Interviewer: Which surface of the target does the binder cover?

Designer: A patch of loops and strands on a minor tail protein, mixing charged, polar and nonpolar groups. All structures and binding effects here are computed, not measured.

Interviewer: The target sequence is: MAAGPWTPVNSTRTNLLNGTFDLDSDSFKVALVTSSGNISASTTAWSGVTGEVTSGNGYTTGGESVTLSLTGTTSVAVTFASNPVWTASGSGIAAKWAVIYEVGGNVLAYALLNSDGSTSTTTDGNTLTVNSPGANYIFTLA

The starting minibinder is: QLSPKQKAVLNSGKMNELEQKMAQELAAKHGEKEGKKIFKRFEKEQKEWVLEKNIESEALVLAFAEAFLAKEMQ

How do they meet?

Designer: The binder's second helix lies against target K29, T61 and Y101 to G104, with binder N11 bonding nearby. Its third helix covers target T20, S25 to S27, E102 and V103. Each round alters the running best and is compared with it.

Interviewer: What happens with G13H+Q20F?

Designer: Predicted affinity is much lower, and the binder has no reliable placement. In the second helix, G13 grazed target T60 and T61, while Q20 hydrogen-bonded to target Y101 and the G104 backbone. Phenylalanine cannot make those bonds and histidine may crowd the loop, so either could be responsible.

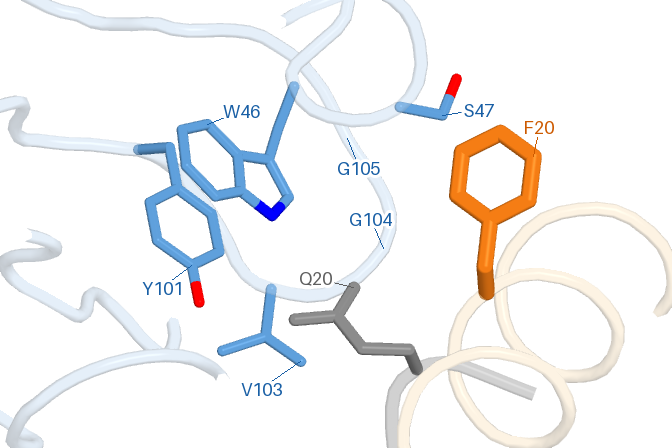
Q20F near target Y101, V103 and G104, with the old side chain gray, the new one orange and target residues blue. Throughout, dashed lines are the polar contacts of just the one model drawn; the discussion ignores those that don't recur across predictions.

Interviewer: And E19Q+E43L?

Designer: The modelled interface deteriorates, leaving the pose uncertain. Glutamine removes the charge behind E19's salt bridge to target K29. On the third helix, leucine cannot replace E43's hydrogen bond to target S27.

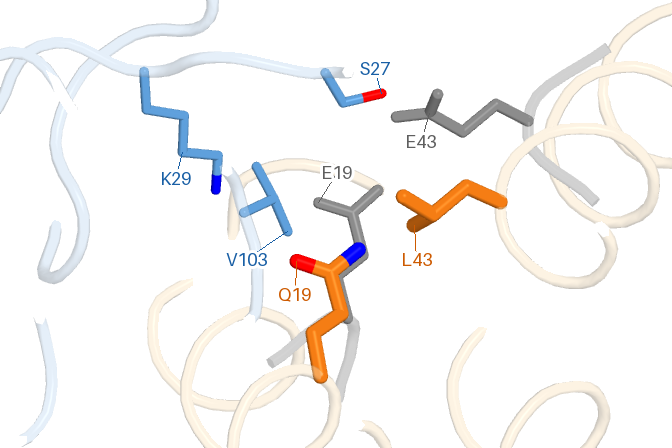
E19Q and E43L beside target S27, K29 and V103.

Interviewer: What about E19K alone?

Designer: It is computed to be unfavorable, with no dependable pose. A positive side chain replaces the partner of target K29, presumably turning attraction into repulsion.

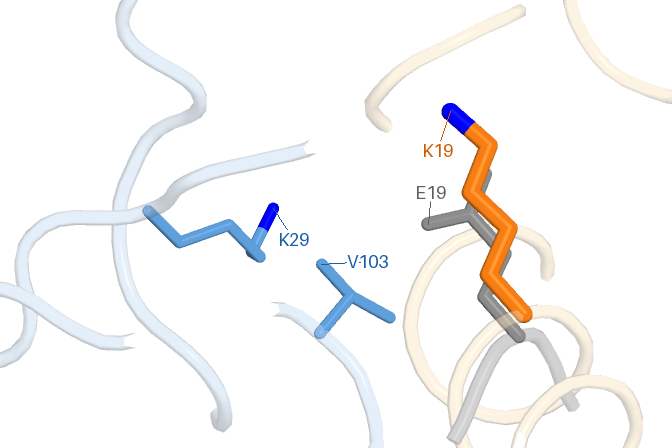
E19K with target K29 and V103.

Interviewer: How does N16L+F39H+K40L fare?

Designer: The modelled interface deteriorates sharply, and the docking is unresolved. N16 hydrogen-bonded to target K29 and the T61 backbone, F39 rested against target S27 and V103, and K40 bonded to target S25 and D26. The leucines remove polar partners and histidine makes a greasy contact more polar, but their effects cannot be separated.

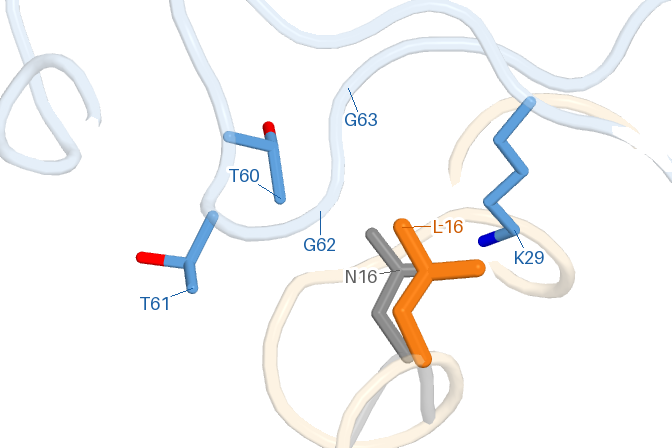
N16L, laid onto the earlier design's pose, near target K29 and T60 to G63.

Interviewer: What does Q20N do?

Designer: Predicted affinity is higher, making this the running best. The shorter amide keeps the hydrogen bond to the target's G104 backbone but gives up Y101 and V103. Binder N16 now nestles against target G62, and binder K40 trades its side-chain contacts with target S25 for a backbone bond. Perhaps the shorter reach lets the helix sit more comfortably.

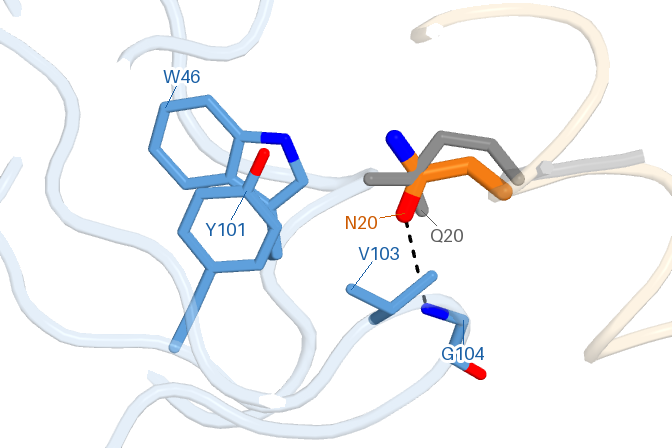
Q20N among target W46, Y101, V103 and G104.

Interviewer: And E19K+Q24R+K40I?

Designer: That is computed to be strongly unfavorable. K19 loses the bridge to target K29 and only brushes V103. R24 lies against target G104 as glutamine did, while I40 exchanges the bond to the target's S25 backbone for packing against D26 and S27. Binder N16 also leaves target G62. The charge reversal at 19 is a likely contributor, given its effect alone.

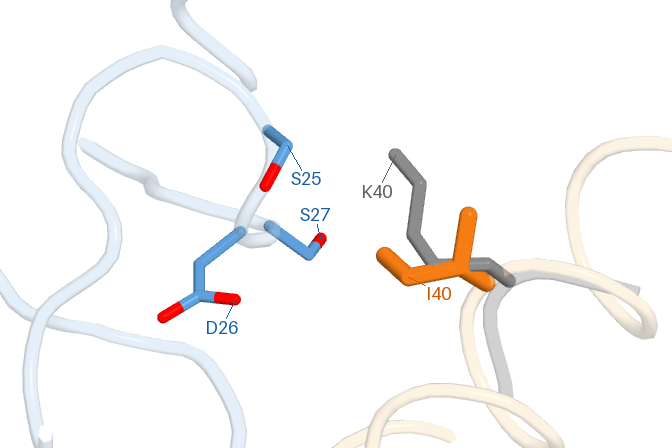
K40I beside target S25, D26 and S27.

Interviewer: What comes of F39S?

Designer: Predicted affinity is far lower, and no convincing pose emerges. Serine is too small to cover target S27 and V103 as the ring did, which suggests that this packing anchors the third helix.

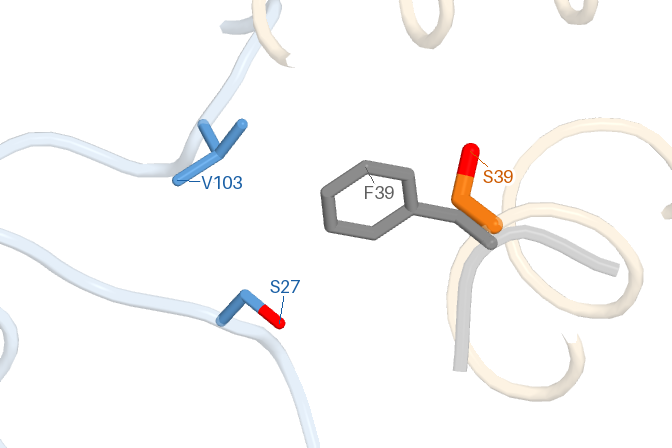
F39S facing target S27 and V103.

Interviewer: How about Q24S+E32R+K36R?

Designer: The modelled interface improves, and all three swaps enter the running best. S24 still sits against target G104. R32 settles onto target T20, which glutamate hardly reached. R36 gives up lysine's contacts with target T20 and D26, keeping the E102 salt bridge and leaning against that residue. More positive charge may suit this acidic patch, though no swap is isolated.

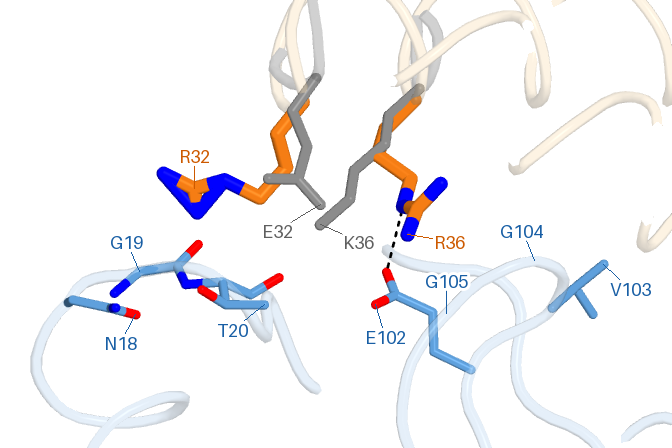
K36R and E32R near target G19, T20 and E102 to G105.

Interviewer: And I55V?

Designer: Predicted affinity is essentially unchanged, so the running best keeps isoleucine. Neither side chain at this binder loop position makes lasting contact with the target.

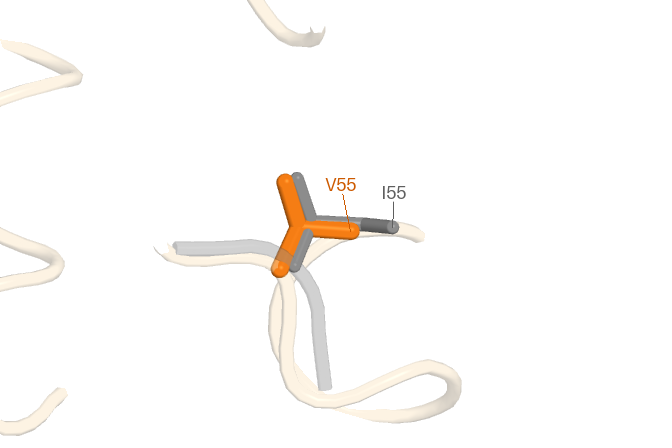
I55V, with no target residue close enough to be drawn.

Interviewer: What does F39M+E43K give?

Designer: It is computed to be highly unfavorable, and the binder's position becomes unclear. Flexible methionine may not match the ring's packing against target S27 and V103, and lysine cannot accept a hydrogen bond from S27 as glutamate can.

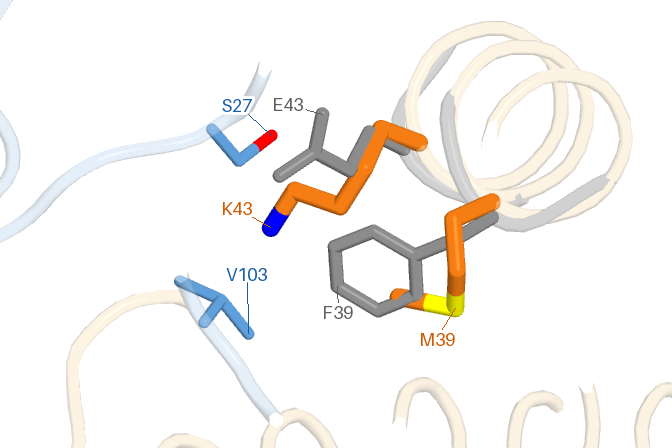
F39M and E43K with target S27 and V103.

Interviewer: What about N20Q, restoring the starting residue?

Designer: The modelled interface deteriorates severely, with no trustworthy pose. Asparagine bonded to the target's G104 backbone, and this again suggests that the shorter amide fits better. Yet glutamine made that bond in the starting design, so the contacts don't explain the size of the drop.

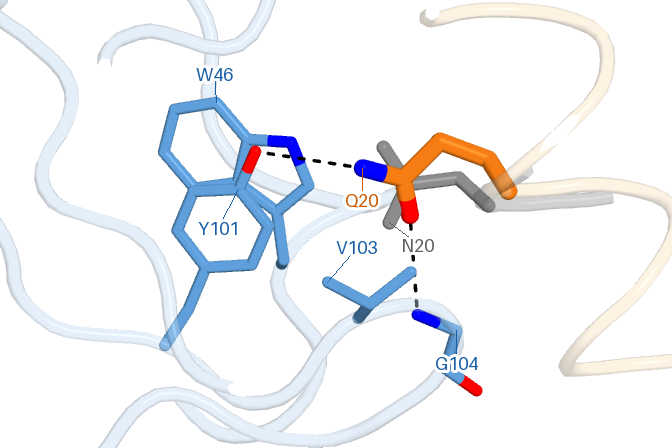
N20Q near target W46, Y101, V103 and G104.

Interviewer: And E19V+F39K?

Designer: Predicted affinity is much lower, and the arrangement is uncertain. Valine cannot form a salt bridge with target K29, and lysine puts a charge where the ring covered target S27 and V103. Either could be costly.

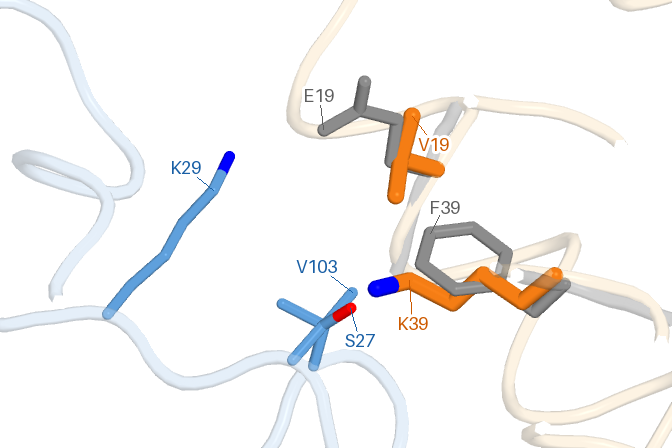
F39K and E19V, laid onto the earlier design's pose, with target S27, K29 and V103.

Interviewer: How does G13E+R32E turn out?

Designer: The pair is computed to be very unfavorable, without a settled pose. Glutamate adds bulk and charge where glycine skimmed target T60 and T61. The other swap removes the arginine resting on target T20 and returns an acid to an acidic neighborhood. Their shares are unknown.

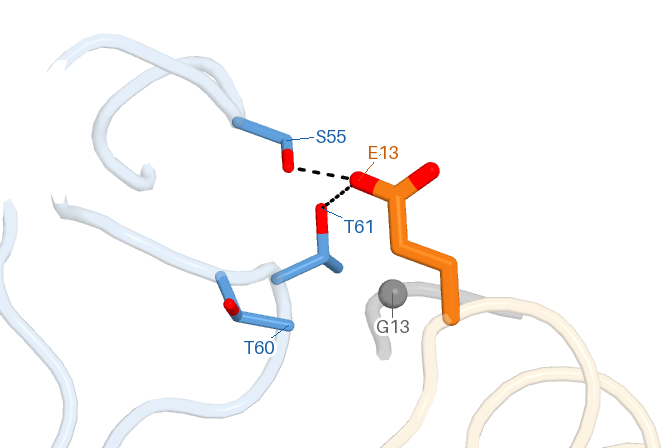
G13E near target S55, T60 and T61.

Interviewer: What happens with E19R+R36K+K40L?

Designer: The modelled interface deteriorates. K36 recovers the target's T20 backbone and D26 while still bridging to E102. However, R19 loses target K29, and L40 loses the bond to target S25, merely skimming that loop. Binder N16 and S24 also lift off target G62 and G104. The lost bridge at 19 plausibly contributes again.

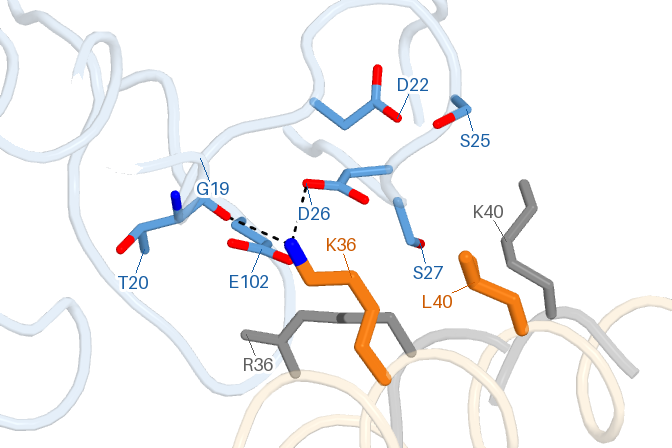
R36K and K40L near target T20, S25 to S27 and E102.

Interviewer: And R36Q+L60E?

Designer: Predicted affinity is higher, and both swaps join the running best. Q36 gives up the salt bridge but fits against target D26 and E102, hydrogen-bonding to the backbones of S27 and V103. Binder R32 now bridges to target E102 instead. Binder position 60, in the fourth helix, has no persistent target contact either way. The new backbone bonds are a plausible cause, but glutamine is not tested alone.

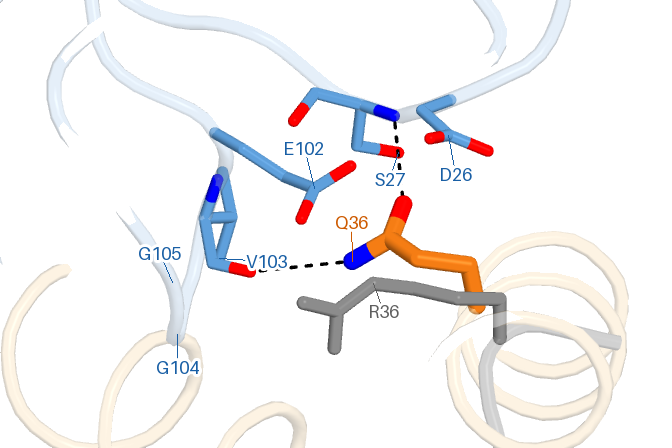
R36Q between target D26, S27, E102 and V103.

Interviewer: What about S24Q+R32K+Q36K?

Designer: That combination is computed to be unfavorable. Q24 stays against target G104, but K32 loses the bridge to target E102 and scarcely reaches T20. K36 bonds to target T20, D26 and E102 in place of the S27 and V103 backbones. Binder N11 gains a bond to the target's G63 backbone, and binder N20 adds packing against target G104. Apparently these gains don't repay the losses.

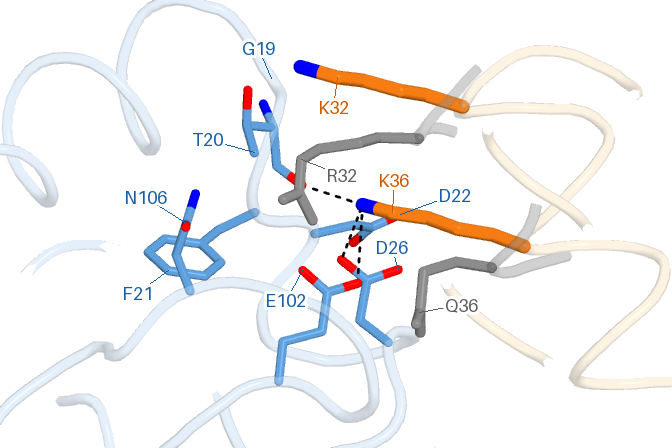
Q36K and R32K near target T20, D26 and E102.

Interviewer: And Q36E+K40A?

Designer: Predicted affinity is far lower. E36 loses glutamine's backbone bonds and puts negative charge beside target D26 and E102, probably repelling them. Alanine loses lysine's packing against target S25 and S27. Binder N11 gains a hydrogen bond to target E64, evidently too little to compensate.

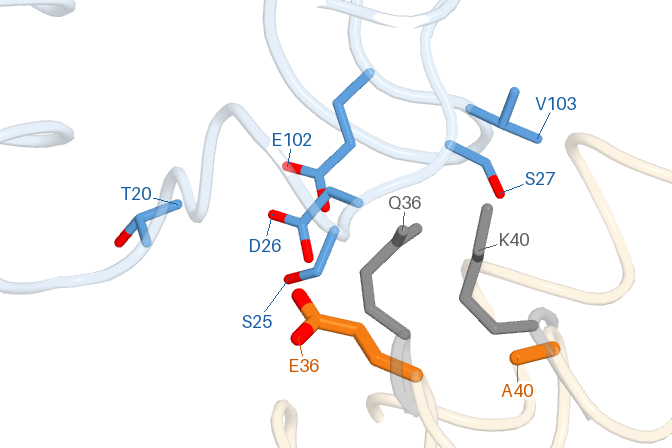
Q36E and K40A near target S25 to S27 and E102.

Interviewer: Which design is best overall?

Designer: The one carrying Q20N+Q24S+E32R+K36Q+L60E relative to the start. Its predicted affinity is much higher than the starting design's, and its interface is modelled with confidence.

Its sequence is: QLSPKQKAVLNSGKMNELENKMASELAAKHGRKEGQKIFKRFEKEQKEWVLEKNIESEAEVLAFAEAFLAKEMQ

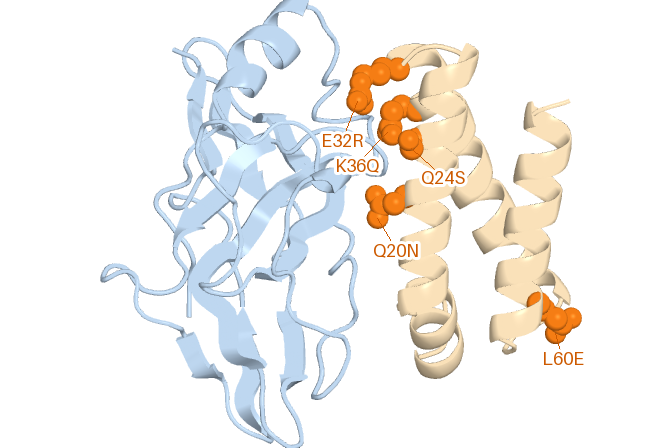
The whole final complex, with the target pale blue, the binder pale orange and side chains that differ from the start as orange spheres.

Interviewer: What does this target want from a binder?

Designer: On the binder's second helix, the predictions favor an acid at 19 facing target K29 and a short amide at 20 for the target's G104 backbone. Binder N16 bonds to target K29 and T61, while small residues at 23 and 24 lie against target V103 and G104.

On the third helix, they favor phenylalanine at 39 over target S27 and V103, and a neutral amide at 36 for those residues' backbones, with arginine at 32 pairing with target E102. Binder K33 rests on target G19, K40 lies along target S25 and S27, and E43 bonds to target S27. Single swaps support positions 19, 20 and 39, while the rest depends on combined swaps or contacts alone.

The predictions argue against positive charge at 19, longer side chains at 20 and loss of the ring at 39. Less certainly, they discourage acids at 32 or 36, bulk at 13, nonpolar replacements at 16 or 40, and giving up the glutamate at 43.